Scientist: The target is a NUDIX domain-containing protein from Bacillales. The site is a stretch of strands and a loop beside its C-terminal helical region, and the binder is a 78-residue helical minibinder.

Target sequence: MRDRAGVILVENNHVALIKRIRNDSVYYVFPGGGIDEGEDPKTAAKREAFEELGVTVNISECVSKVEFNGTQYFFLAEIFDGTFGTGQGEEYTGVNSDRGTYLPTWIDIENLSNLDVKPREVAIKVQSIFNNSTDYFFRE

Starting binder: SSLTEAQLQEIEERVREAYARLQERKKRAGGMSPEEEKKILASRLMILLYSFIQRGFTPELAEKARKEMVRIIRELQQ

Folding the sequences together gives this model.
Amino acid sequence: MRDRAGVILVENNHVALIKRIRNDSVYYVFPGGGIDEGEDPKTAAKREAFEELGVTVNISECVSKVEFNGTQYFFLAEIFDGTFGTGQGEEYTGVNSDRGTYLPTWIDIENLSNLDVKPREVAIKVQSIFNNSTDYFFRE
Amino acid sequence: SSLTEAQLQEIEERVREAYARLQERKKRAGGMSPEEEKKILASRLMILLYSFIQRGFTPELAEKARKEMVRIIRELQQ
């Protein structure tokens, strides 16, 4: 399985990421995973958001495609149900969660440039769309 | 240039739907501060605006769409 689908979930000037700790390195990835055989990318993104974050999402625009060992699709999304951080994927229910590889977290969009977020081009895209969006959108 | 009637209708439908989804989410959450609600609403409306930009809205047309979205939100909040 080479193609992957991920979600860009933004609320309250924060984006949902997965914090990973591997070999004393800390980095962040967008929630997502492999696209199953016969599954379209939007369906995979929705399924992965539920598995990793515990939320049911509405999927919107694909805003980035990244070629790295296949195609990775990244979709804007919004939460319509569920409780963030209650994912049921095997990686997120293990007894070693504080030493586990995957921790869902809300990250302030202004801080994305200060963190190791992968893919970097998607983090830049998120900042360009949403940075200061409340002030921008409701400006006179 | 101006928004067409079809575009205005789509904008109103999509904004009303986004607003309704946020109100339902707020109810399921047992409430939400006004400031948090405004920030989440802004994020959702930016997603909608970005979808029009991706479909070819010029910057001028996107600004008209933004203003129309704000007008609709103000009506819904009265």

Colleague: Every structure and binding effect here is a computed prediction, not a measurement.

Scientist: Would a candidate with lysine in place of Arg44 and tryptophan in place of Ile47, both in binder helix 2, bind better or worse than the start?

Colleague: Worse, as predicted. Lysine keeps the salt bridge to target Glu78 but loses arginine's hydrogen bond to the Ile79 backbone. Tryptophan still touches target Leu76 and Phe130 and reaches Ile8, but its bulk may displace neighbours, since helix 1 loses contact with Ile79.

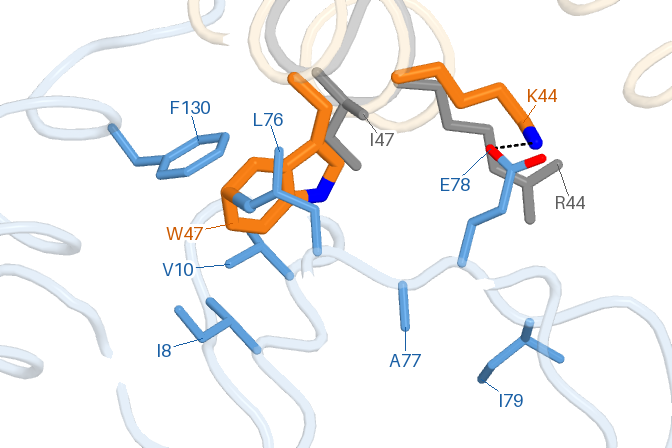
Lysine in place of Arg44 and tryptophan in place of Ile47 near target Leu76, Glu78 and Phe130, with old side chains gray, new ones orange and target residues blue. These views use one predicted model apiece and draw its polar contacts as dashes; only those that persist from model to model count as bonds in the text.

Scientist: With tryptophan in place of Ser43 and tyrosine in place of Leu45, also in helix 2, is binding tightened or loosened?

Colleague: Greatly loosened, by the look of the prediction. Ser43 rests against target Val10, and Leu45 against Phe137. The larger rings may not fit, but the variant has no reliable placement to inspect.

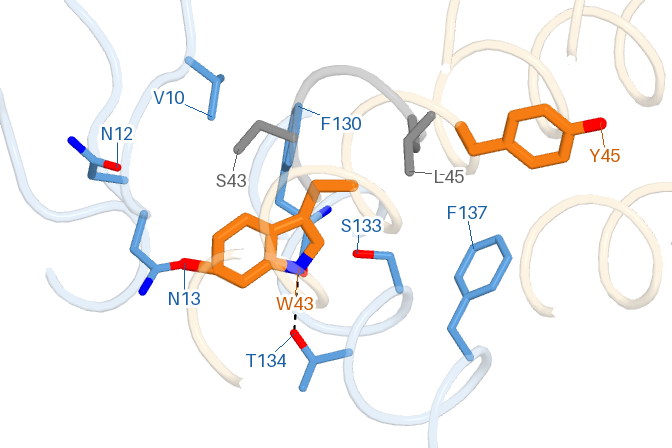
Tryptophan in place of Ser43 and tyrosine in place of Leu45, with target Val10 and Phe137.

Scientist: How would you classify lysine in place of its helix neighbour Leu41, with asparagine in place of Leu45?

Colleague: Predicted binding is sharply decreased. The leucines cover target Phe138 and Phe137 respectively, and polar side chains probably suit those rings poorly. The new arrangement is uncertain.

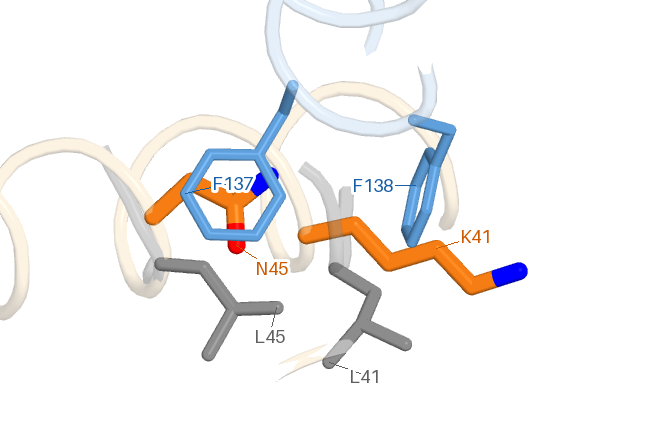
Lysine in place of Leu41 and asparagine in place of Leu45, laid onto the earlier pose beside target Phe137 and Phe138.

Scientist: Does asparagine in place of Arg21 in helix 1, with tryptophan in place of Tyr50 in helix 2, make the association less stable?

Colleague: Yes, the modelled association is less stable. Asparagine gives up a salt bridge to target Glu78 and only grazes Asn58. Tryptophan keeps tyrosine's contacts with target Val63 and Ile129 and adds Leu76, but loses the hydrogen bond to Lys125.

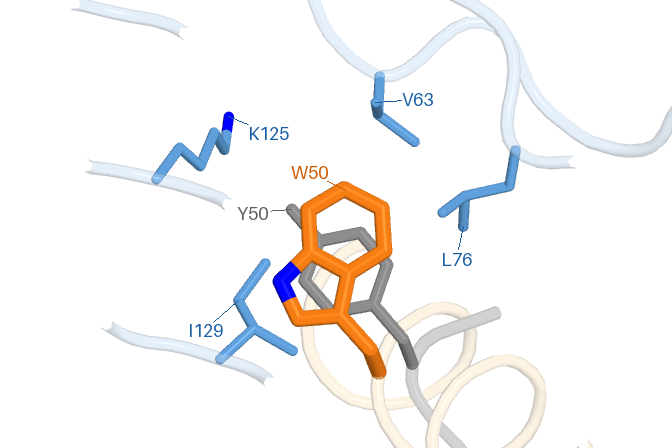
Tryptophan in place of Tyr50, among target Val63, Leu76, Lys125 and Ile129.

Scientist: Characterise arginine in place of Leu41 with methionine in place of Leu45.

Colleague: Very unfavourable: predicted binding suffers badly, and no dependable complex emerges. Methionine is hydrophobic, so perhaps the charge beside target Phe138 is the trouble, or Phe137 needs leucine's shape.

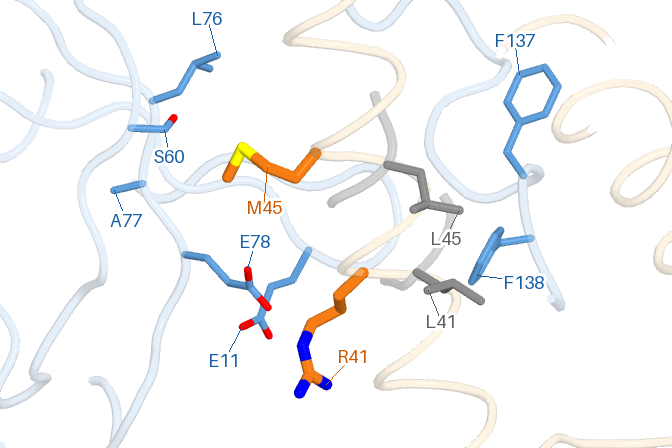
Arginine in place of Leu41 and methionine in place of Leu45, with target residues including Phe137 and Phe138.

Scientist: How does binding shift with tyrosine in place of Arg21 and arginine in place of Ser43?

Colleague: It is expected to shift downward. Tyrosine trades the salt bridge with target Glu78 for a hydrogen bond, and arginine touches Phe130 instead of Val10. Binder Arg14 gains a salt bridge to target Glu61, but helix 1 loses those to Glu11 and Asp81, suggesting the binder has moved.

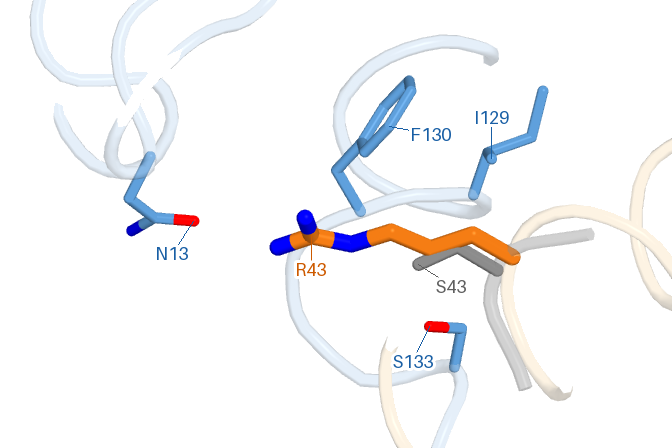
Arginine in place of Ser43 near target Asn13 and Phe130, with the old binder laid onto the new pose.

Scientist: Is valine in place of Ile47, with aspartate in place of Ser51 a helical turn along, better or worse?

Colleague: Predicted worse than the running best, still the starting design. Valine keeps the contacts with target Leu76 and Phe130, though with less bulk. Aspartate puts a negative charge where serine meets target Glu61, so repulsion is plausible.

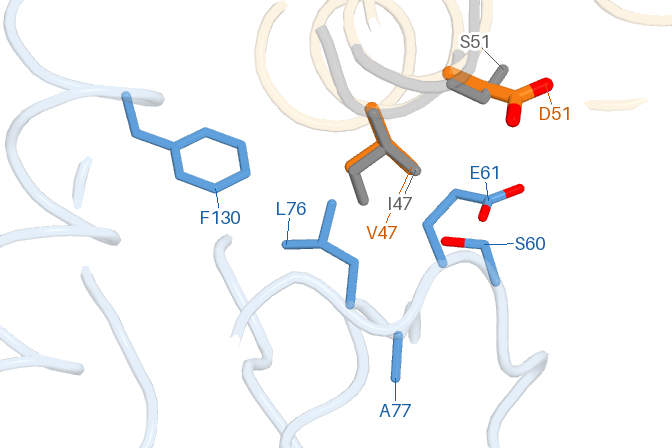
Valine in place of Ile47 and aspartate in place of Ser51, near target Glu61, Leu76 and Phe130.

Scientist: Does leucine in place of Tyr50, with lysine in place of Arg66 in helix 3, tighten or loosen binding?

Colleague: The prediction loosens it greatly, leaving no trustworthy pose. Arg66 lies against target Tyr136 and Phe137 and hydrogen-bonds to the backbone of Phe137 and Arg139. Lysine may not reproduce that, and leucine lacks tyrosine's ring and hydroxyl.

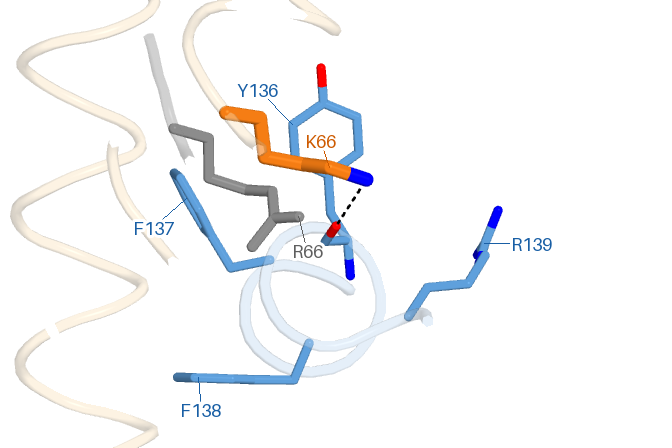
Lysine in place of Arg66, with target Tyr136 through Arg139.

Scientist: And how would you classify histidine in place of Tyr50 with leucine in place of Arg66?

Colleague: Computed binding is decreased. Histidine touches target Leu76 and Ile129 but loses Val63 and Lys125. Leucine retains only Phe137, having no side-chain donor for the target's backbone.

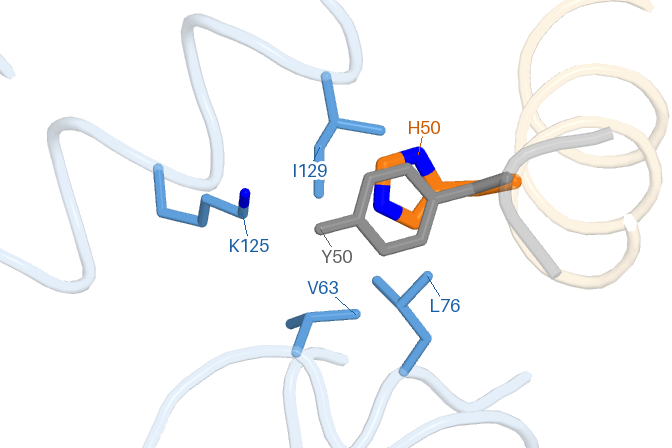
Histidine in place of Tyr50, among target Val63, Leu76, Lys125 and Ile129.

Scientist: Does lysine in place of both Arg21 and Arg44 destabilise the association?

Colleague: No, predicted stability is about the same. Lys21 finds no lasting partner, while Lys44 keeps the bridge to target Glu78. Binder Ser43 gains a hydrogen bond to the target's Asn13 backbone, perhaps compensating. This makes Trp47 the likelier culprit in the first candidate.

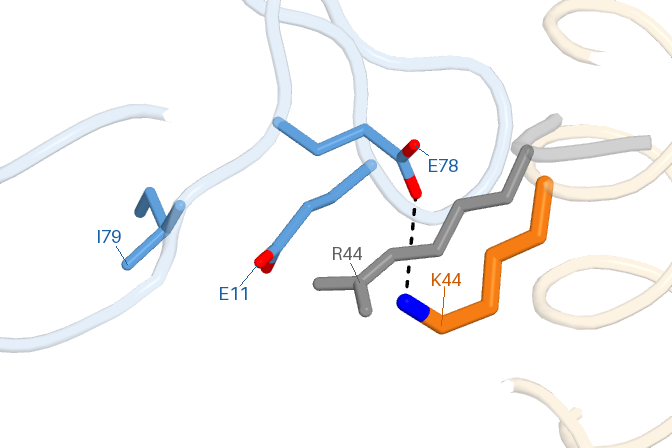
Lysine in place of Arg44, near target Glu11, Glu78 and Ile79.

Scientist: What is the effect of glutamate in place of Arg21, with aspartate in place of Glu36 early in helix 2?

Colleague: Neutral: modelled binding is essentially unaltered. Either acid at binder position 36 only brushes target Asn12. Glu21 faces a like charge in target Glu78, and the contacts don't explain why that is tolerated. Arg21's bridge seems dispensable.

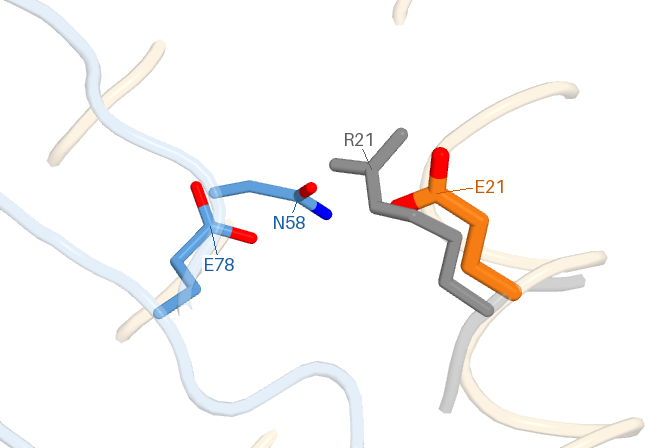
Glutamate in place of Arg21, near target Asn58 and Glu78.

Scientist: How does binding shift with arginine in place of Glu36 and glutamate in place of Ser43?

Colleague: It shifts strongly upward in the prediction, and this becomes the running best. Arg36 forms a salt bridge with target Glu11 and rests on Asn12. Glu43 keeps Val10, adds Glu11 and Phe130, and hydrogen-bonds to the backbone of Asn12 and Asn13. A carboxylate suits a loop's backbone NH groups, though the replacements can't be credited separately.

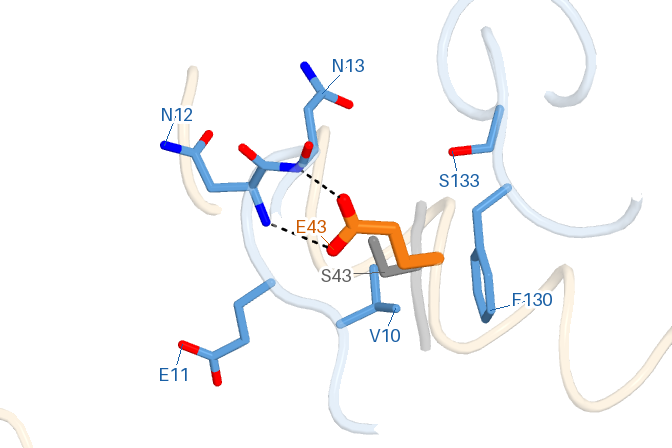
Glutamate in place of Ser43, beside target Val10, Glu11, Asn12, Asn13 and Phe130.

Scientist: On that design, is arginine in place of Lys39 in helix 2, with aspartate in place of Glu43, better or worse?

Colleague: Worse, by prediction. Arginine adds a hydrogen bond to lysine's partner, target Asn12. Aspartate keeps the bond to the Asn12 backbone and gains one to Ser133, but loses Glu11, Asn13 and Phe130. Glutamate's extra length probably matters.

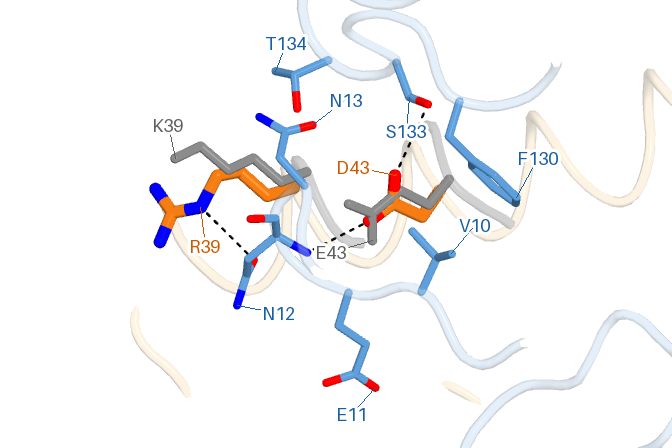
Arginine in place of Lys39 and aspartate in place of Glu43, near target Asn12, Asn13 and Ser133.

Scientist: Is binding tightened or loosened by proline in place of Leu45, with threonine in place of Glu63 in helix 3?

Colleague: Much loosened, going by the model. Proline still touches target Phe137 but probably distorts the helix, as it lacks a backbone NH. Threonine loses the salt bridge to target Arg139.

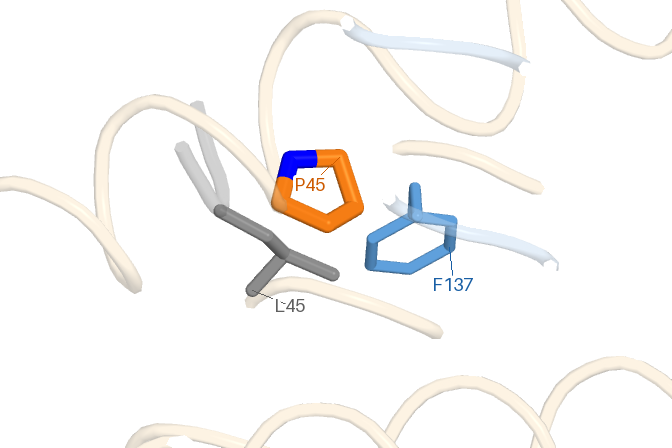
Proline in place of Leu45, beside target Phe137.

Scientist: How would you classify asparagine in place of Ile40 in helix 2, with tryptophan in place of Glu63?

Colleague: Predicted binding is about unchanged, so neither is kept. Asparagine swaps contact with target Glu11 for a hydrogen bond to Asn12. Tryptophan exchanges the Arg139 bridge for packing against Tyr136. That bridge seems expendable, which points to proline in the previous candidate.

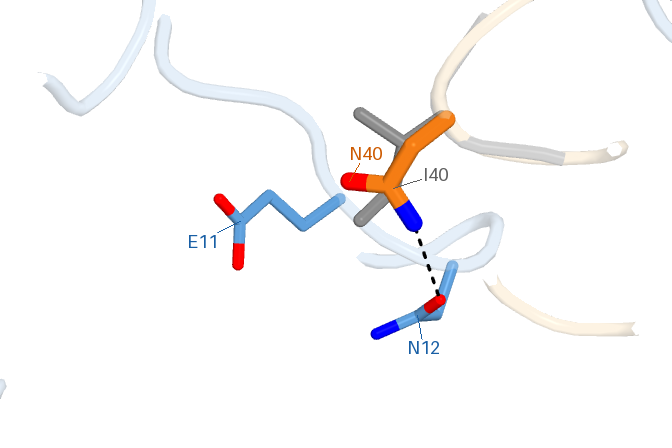
Asparagine in place of Ile40, near target Glu11 and Asn12.

Scientist: Does lysine in place of Gln54 in helix 2, with proline in place of Thr58 in the following loop, make the association less stable?

Colleague: No, it is predicted to become more stable, and both are carried forward. Glutamine has no consistent partner, whereas lysine lies against target Glu61 and hydrogen-bonds to the Cys62 backbone. Neither residue at binder position 58 holds a contact, though proline might stiffen the loop. The gain comes despite binder Arg66 losing its bonds to the backbone of target Phe137 and Arg139.

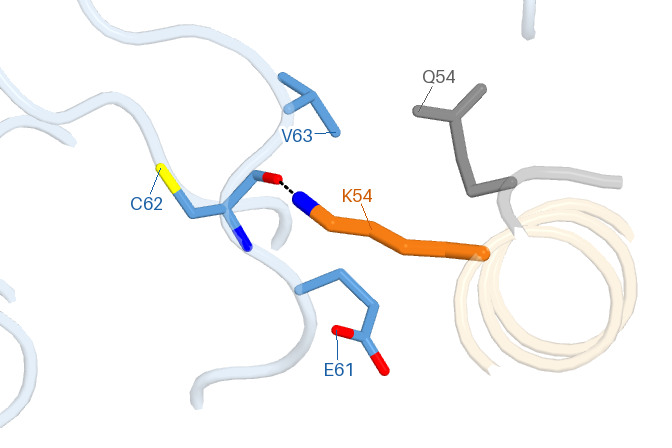
Lysine in place of Gln54, beside target Glu61, Cys62 and Val63.

Scientist: Which design is best overall?

Colleague: That one, with Arg36, Glu43, Lys54 and Pro58. It is confidently modelled and predicted to bind far better than the start.

Final binder: SSLTEAQLQEIEERVREAYARLQERKKRAGGMSPEREKKILAERLMILLYSFIKRGFPPELAEKARKEMVRIIRELQQ

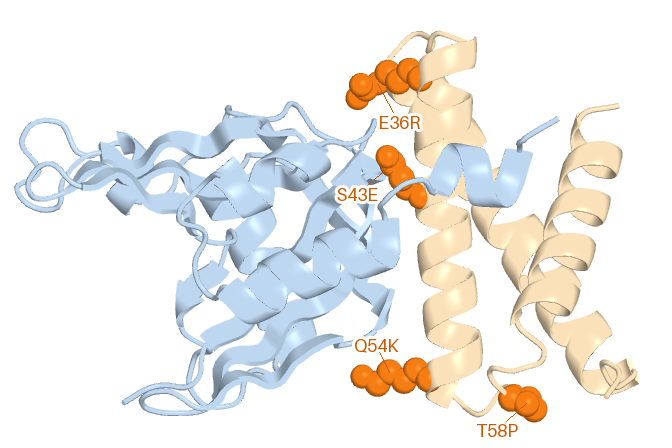
The final complex, with the target pale blue, the binder pale orange and side chains that differ from the start as orange spheres.

Scientist: So what does this target want from a binder?

Colleague: The predictions favour a hydrophobic core on helix 2: Leu41 and Leu45 against target Phe137 and Phe138, Ile47 against Leu76 and Phe130, and Tyr50 against Val63 and Ile129. Binder Met46 and Arg66 also cover target Tyr136 and Phe137.

Around that core, they favour glutamate at binder position 43 for the target's Asn12–Asn13 backbone, and positive side chains at 36, 44 and 54 for target Glu11, Glu78 and Glu61. Binder positions 21, 40 and 63 look more forgiving.

They disfavour charge at binder position 41, replacing Leu45 or Tyr50, resizing Ile47, tryptophan, arginine or aspartate at 43, and an acid at 51. Because replacements come in pairs, each of these preferences is an inference.